Guanylate kinase from Bacillus subtilis, the enzyme that converts GMP to GDP, was the target for a 71-residue helical minibinder. The site was a broad cleft lined with tyrosines, glutamates and arginines, spanning strands, loops and helices.

The target sequence: MKERGLLIVLSGPSGVGKGTVRQAIFSQEDTKFEYSISVTTRSPREGEVNGVDYFFKTRDEFEQMIADNKLLEWAEYVGNYYGTPVDYVEQTLQDGKDVFLEIEVQGALQVRNAFPEGLFIFLAPPSLSELKNRIVTRGTETDALIENRMKAAKAEIEMMDAYDYVVENDNVETACDKIKAIVLAEHLKRERVAPRYKKMLEVE

The starting binder: MREVSPELREKYQEKADYFLERFEKTGLSTDLIMALYYYYQKQGGLSYEAEEAGFTEDSDPDDIFRYFRYH

Co-folded model of the target and the binder:
């Protein structure tokens, strides 16, 4: 029996540098994460392959998946659904592979409700001032637009309490190292490791 | 900065208003990002979030939504 993999969920406010940290993690060839493949009702584009780029479904099929609790999270944008299929994730974890799911905070809350055993990591900015500086770069935006961006960012930071770990992104390489260390440590939790030792004692 | 026809400007305004209203109800950052995207498209430009992510004025808004939900 293979040791079950981890569902690793990474979130952080817009502008925190989540994409650069993800890119750094995956650019290291020794990283063996699987990306989660989304389900969508959007029509495939030229060159997209079902089961590789997306699991393409009809609207009726997707709505049936919602009704059957077959999604960890989902959203709708202008008539198209997107979501994370529970069966694919579950099979991948049972195969002993870790699954990496990068998702904004609201989607992460859905995942946490549906899959509370996931490993939830929040990527935080060094300070609110630095986050504000990254947001306010144009100089021509109205105060109302800036205020709305700050409101959304503060709300996302307040959602930090829903996560297992917080990693500050003041240096991409250090943040990447910390995330990898968290994943390694989670694989070593007693409940994951002890059954092998208890089974060994039974065989004698 | 590109030119935007009066008809397209009105369409972008309607979409910007729609997503801003959703954001006010939901608090979802993706709703705000789409509102800002359409606000700048109305003016022939590109929002800070979309530009930072590497999108252009010609990008499919579905790709922008997908990106900010899952990246």
């Amino acid at each position: 029996m293979k040791e079950r993999g981890l569902l690793i969920v990474l979130s952080g406010p817009s502008g925190v540098g989540k994409g650069t940290v993800r890119q750094a993690i995956f650019s290291q060839e020794d990283t063996k994460f699987e990306y989660s493949i989304s389900v969508t009702t959007r029509s495939p584009r030229e060159g997209e392959v079902n089961g590789v780029d997306y699991f393409f479904k009809t609207r009726d099929e997707f709505e049936q998946m919602i009704a059957d609790n077959k999604l960890l999270e989902w959203a709708e944008y202008v008539g198209n659904y997107y979501g994370t299929p529970v069966d694919y994730v579950e099979q991948t974890l049972q195969d002993g592979k870790d699954v990496f799911l990068e998702i904004e905070v609201q989607g992460a809350l859905q995942v946490r409700n549906a899959f509370p055993e996931g490993l939830f990591i929040f990527l935080a900015p060094p300070s609110l001032s630095e986050l504000k500086n990254r947001i306010v770069t144009r100089g021509t935006e109205t105060d109302a637009l800036i205020e709305n961006r700050m409101k959304a960012a503060k709300a996302e930071i307040e959602m930090m309490d829903a996560y297992d770990y917080v990693v500050e992104n003041d240096n991409v390489e250090t943040a990447c190292d910390k995330i990898k260390a968290i994943v390694l440590a989670e694989h070593l939790k007693r409940e994951r490791v002890a059954p092998r030792y208890k089974k060994m004692l039974e065989v004698e | 900065m590109r030119e935007v026809s009066p008809e397209l400007r009105e369409k972008y305004q309607e979409k910007a208003d729609y997503f801003l209203e959703r954001f006010e109800k939901t608090g979802l950052s993706t709703d705000l990002i789409m509102a800002l995207y359409y606000y700048y498209q109305k003016q022939g430009g590109l929002s800070y979030e979309a530009e930072e992510a590497g999108f252009t004025e010609d990008s499919d808004p579905d790709d922008i939504f997908r990106y900010f939900r899952y990246h």

Every structure and every effect on binding described here was computed rather than measured.

The first step changed the binder from F to Y at position 65 and H to R at position 71. F65 had rested against target A75, Y77 and Y82, while H71 only grazed target K18, R22 and E102. Predicted binding was weaker, so the starting design remained the current lead. Y65 lost touch with A75, and R71 formed a salt bridge with E102 but sat close to the positive R22. Poorer packing or charge repulsion may have been responsible.

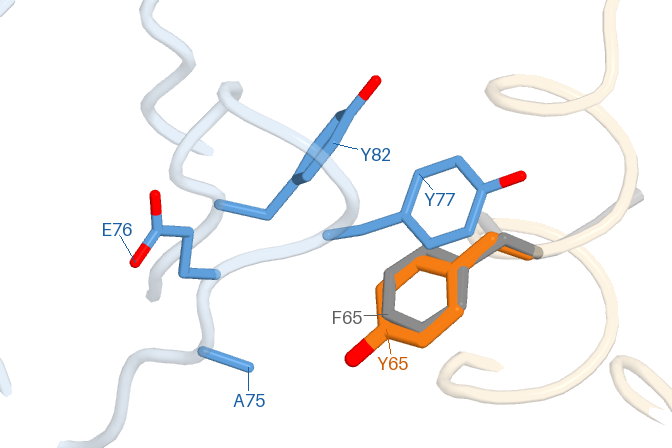
F to Y at position 65, with the old side chain in gray, the new one in orange and target A75, E76, Y77 and Y82 in blue. In every panel, a dashed line is a polar contact in that particular model; only those that persist from model to model count as bonds in the text.

Next came F to S at position 23, T to K at position 30 and H to A at position 71. F23 had contacted target N148 and A152, T30 had met target E104, and H71 had been marginal. The predicted effect was strongly negative. The binder could not be placed reliably, which left no trustworthy contacts to explain the drop.

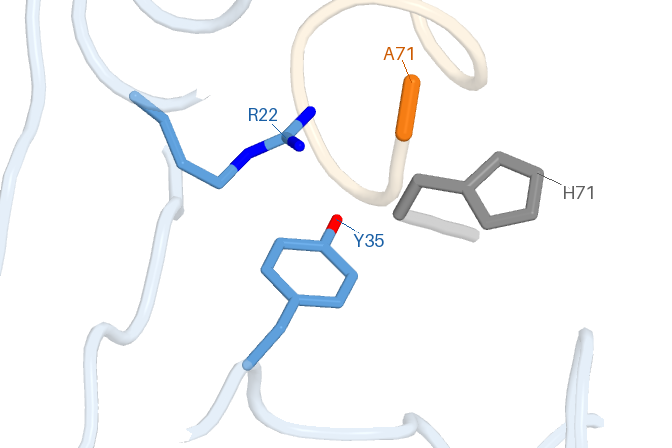
H to A at position 71 near target R22 and Y35, with the old binder overlaid on the new pose.

Step three made a single substitution, S to W at position 47, in a loop where the serine had no consistent target contact. The design ranked far worse, and its docking was uncertain. The bulky ring may have been hard to accommodate, but no dependable structure supported that guess.

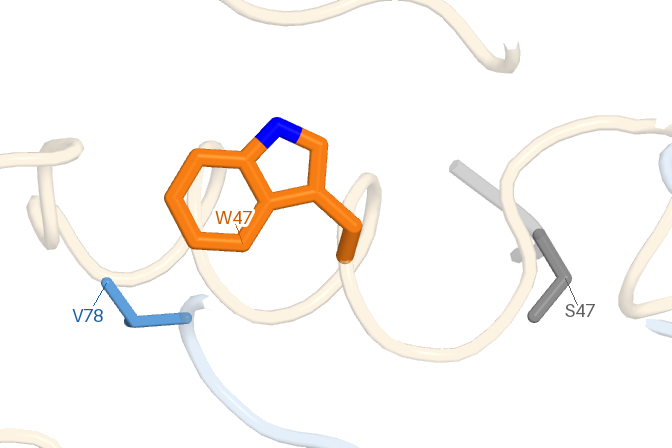
S to W at position 47 near target V78, with the old binder overlaid on the new pose.

Step four paired I to D at position 33 with R to Y at position 66. I33 had lacked a steady partner, while R66 had lain against target Y54 and Y82, hydrogen bonding to the former. The pair was predicted to improve binding, and this design became the current lead. D33 formed a salt bridge with target R149. Y66 kept both tyrosine neighbors and added a hydrogen bond to target S38. Charge pairing and a ring that could both pack and hydrogen bond were plausible gains, though their contributions were not separated.

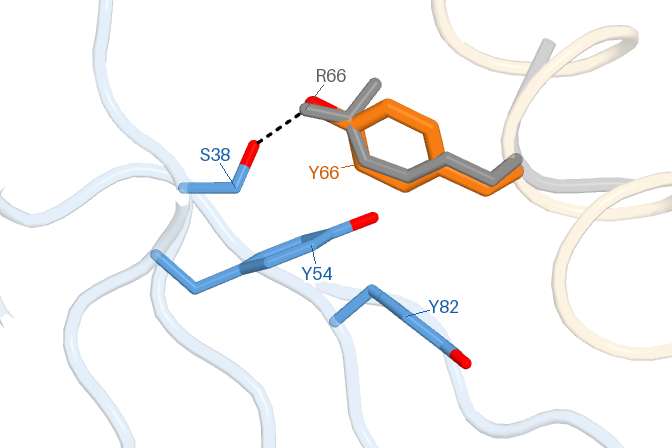
R to Y at position 66, beside target S38, Y54 and Y82.

Step five tried L to T at position 32, Y to L at position 38 and D to K at position 63. L32 had touched target N148 and R149, Y38 had hydrogen bonded to target Y77, and D63 had formed a salt bridge with target R45. Predicted binding was much weaker, and the substitutions were dropped. T32 reached only N148, L38 had no lasting contact, and K63 put a positive charge against R45. Any of these could have hurt.

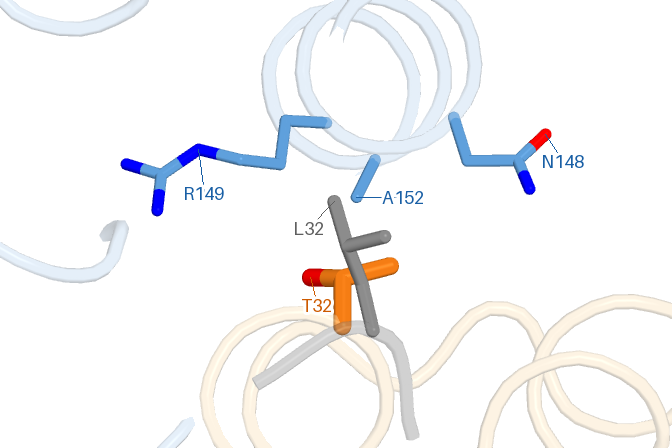
L to T at position 32, beside target N148, R149 and A152.

Step six brought L to W at position 36 and D to I at position 62. L36 had leaned on target L145. D62 had sat against target Y77 and Y82, with hydrogen bonds to target N80 and Y82. Predicted binding was about the same, and the current lead stayed. W36 spread across target I135, E141, L145, I146 and R149, while I62 kept its neighbors and added target R42 but lost the hydrogen bonds. Extra packing may have offset the polar losses.

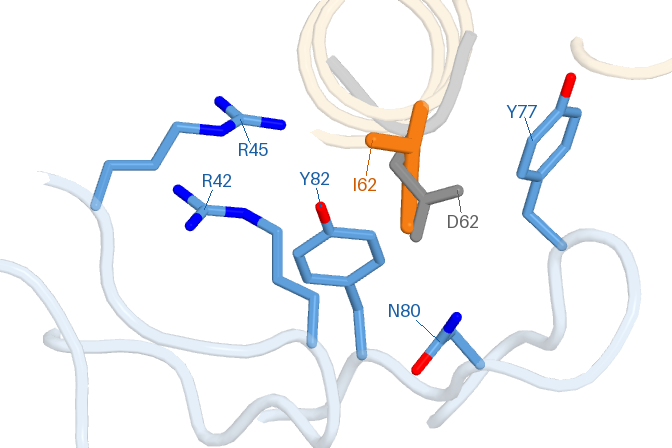
D to I at position 62, among target R42, R45, Y77, N80 and Y82.

Step seven combined S to N at position 29 with R to K at position 69. S29 had hydrogen bonded to target E156. R69 had made salt bridges with target E73 and E104 and a hydrogen bond to the backbone of target W74. The design ranked worse. N29 still held E156, and K69 kept the salt bridges, though not the W74 bond. With so much preserved, the contacts did not clearly explain the result.

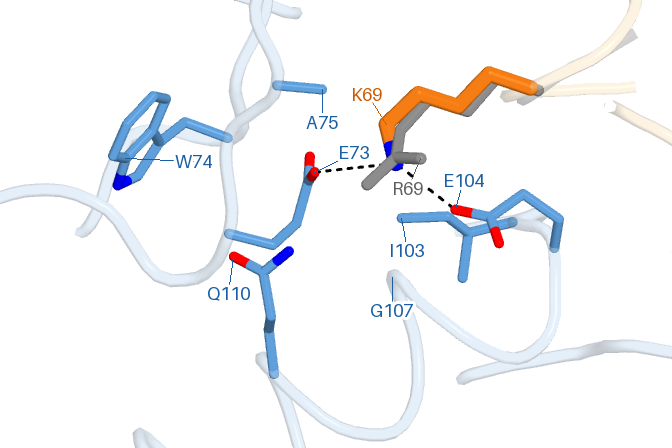
R to K at position 69, with target residues including E73, W74, A75 and E104.

Step eight changed only R to Y at position 69, replacing the same partner of target E73, W74 and E104. The predicted effect was roughly neutral, and the arginine was retained. Y69 gave up the salt bridges and the W74 bond, but nestled against target A75, I103, E104 and Q106 and hydrogen bonded to the backbone of target G107. These contacts apparently compensated, suggesting that a positive charge was not essential here.

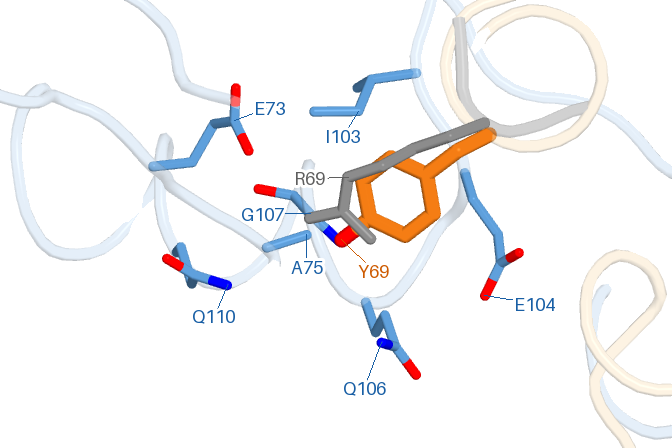
R to Y at position 69, with target residues including A75, I103, E104, Q106 and G107.

Step nine introduced Y to D at position 40, D to E at position 62 and F to W at position 65. Y40 had brushed target T140 and E141, D62 had hydrogen bonded to target N80 and Y82, and F65 had covered target A75, Y77 and Y82. Predicted binding was stronger, and all three joined the current lead. In a shifted pose, D40 hydrogen bonded to target T137, E62 kept its bonds while reaching target R42, and W65 extended onto target E76. Longer reach and a broader ring may have helped, as may the new loop contact, but no substitution was tested alone.

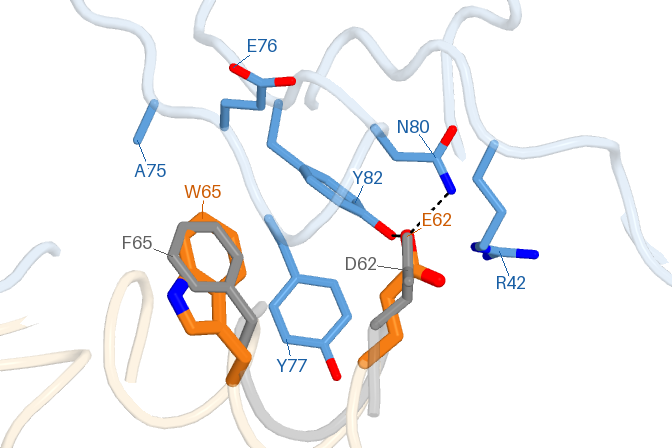
D to E at position 62 and F to W at position 65, with target R42, A75, E76, Y77, N80 and Y82.

Step ten tested Y to V at position 48, E to Y at position 49 and E to W at position 62. Y48 had rested on target R134, while E49 had hydrogen bonded to target S14, and E62 to target N80 and Y82. The combination was predicted to impair binding severely. V48 met target R138 instead, Y49 touched target G15, I135 and R149, and W62 lay against target R42, Y77 and N80. Trading hydrogen-bonding acids for bulky rings probably suited these arginine-rich surroundings poorly.

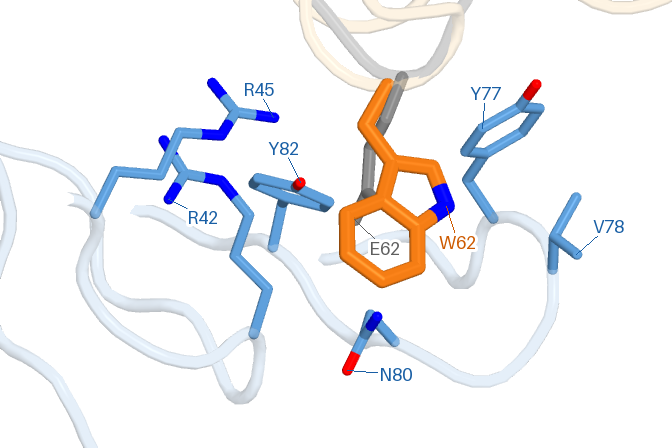
E to W at position 62, among target R42, R45, Y77, V78, N80 and Y82.

In step eleven, the substitutions were R to K at position 22 and D to W at position 63. Binder R22 had hydrogen bonded to the backbone of target E76, and D63 had paired with target R45. The predicted effect was negative. K22 found no steady partner, and W63 contacted target R42 and R45 without a salt bridge. Either lost polar interaction could have mattered.

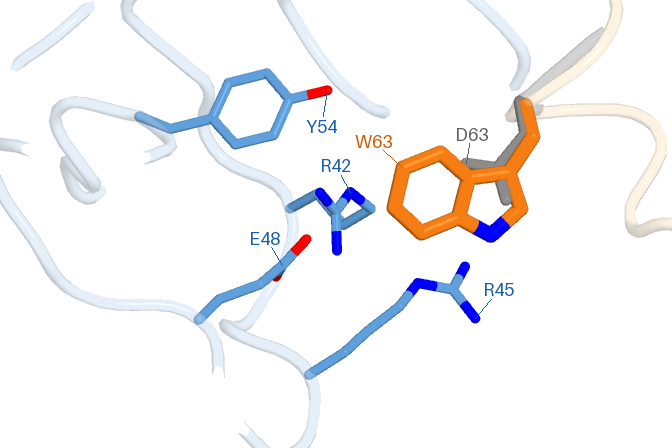
D to W at position 63, beside target R42, R45, E48 and Y54.

Step twelve changed S to Y at position 47, E to N at position 62 and W to M at position 65. S47 had skimmed target I135 and T137, while E62 and W65 had shared the patch around target Y77 and Y82. Predicted binding diminished. The binder shifted, leaving Y47 in faint contact with target R149. N62 kept the hydrogen bonds but lost Y77, and M65 touched only target Y77 and V78. Thinner coverage of the tyrosine patch was a possible cause.

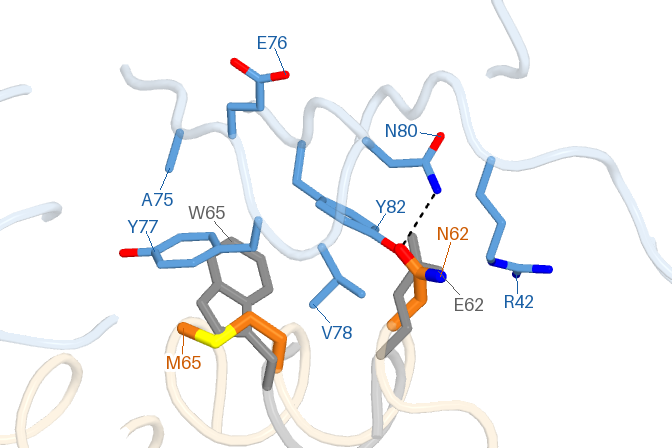
E to N at position 62 and W to M at position 65, with target R42, A75, E76, Y77, V78, N80 and Y82.

Step thirteen grouped E to L at position 62, D to W at position 63 and W to L at position 65. The old residues had supplied, respectively, hydrogen bonds to target N80 and Y82, the salt bridge to target R45, and packing around target Y77. The design ranked far worse. No reliable pose emerged, so the cause was uncertain, though removing both acids and a broad ring from one helix may have disrupted its fit.

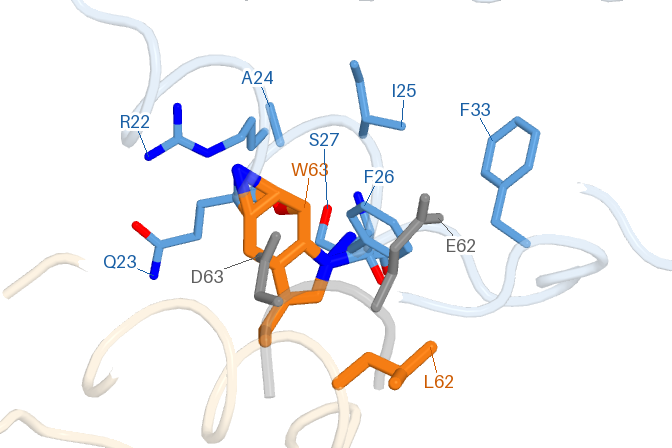
E to L at position 62 and D to W at position 63 near target R22 through S27 and F33, with the old binder overlaid on the new pose.

Step fourteen was T to A at position 30, where the threonine had made only glancing contact with target E104. This was predicted to boost binding, and the substitution was kept. A30 had no steady target contact, so nothing local explained the gain. Elsewhere, binder L36 reached target V136, and binder D40 and L46 gained hydrogen bonds to target T137. Alanine favors helices more than threonine does, and it may have helped the binder settle.

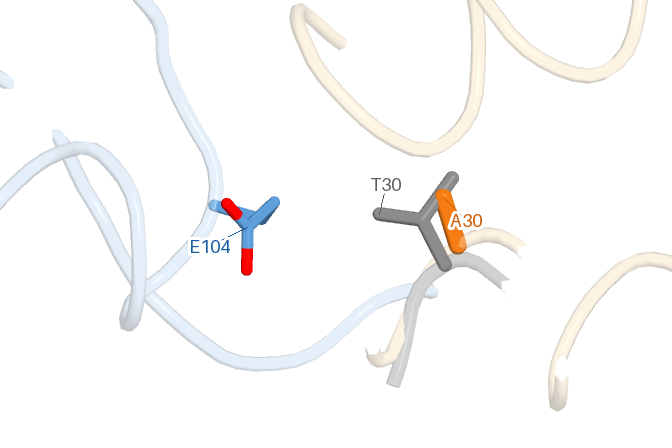
T to A at position 30, beside target E104.

That design was the best overall, with a confidently modelled interface and far stronger predicted binding than the start. Its new residues were A30, D33, D40, E62, W65 and Y66.

The final binder: MREVSPELREKYQEKADYFLERFEKTGLSADLDMALYYYDQKQGGLSYEAEEAGFTEDSDPEDIWYYFRYH

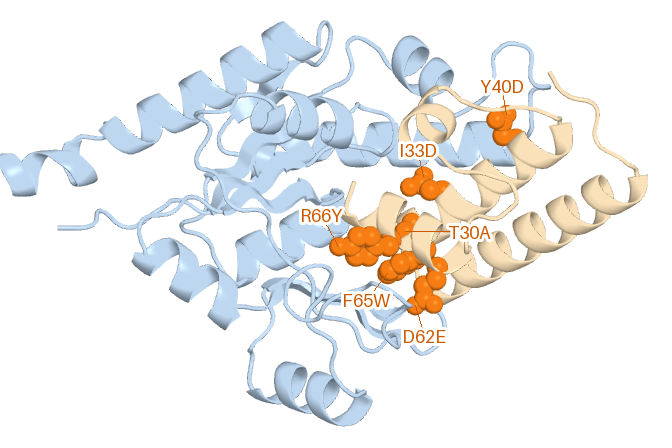
The whole final complex, with the target in pale blue, the binder in pale orange and side chains that differ from the start as orange spheres.

For this target, the predictions favored aromatic rings against its tyrosines and acids near its arginines. On the binder's fourth helix, that meant a broad ring at position 65 over target Y77 and Y82, a tyrosine at 66 by target S38 and Y54, a hydrogen-bonding acid at 62, and acids at 60 and 63 facing target R45. Position 69 accepted arginine or tyrosine beside target E104. Along the second helix, the favored design had a small residue at 30, an acid at 33 for target R149, hydrophobic side chains at 32 and 36, and a short hydrogen-bond acceptor at 40 for target T137.

The predictions disfavored tryptophan at binder position 47, along with combinations that removed the acid at 63, put bulky rings at both 49 and 62, or placed tyrosine, methionine or leucine at 65. Most of these preferences came from grouped substitutions, and position 60 was never varied, so the overall pattern was better supported than any single rule.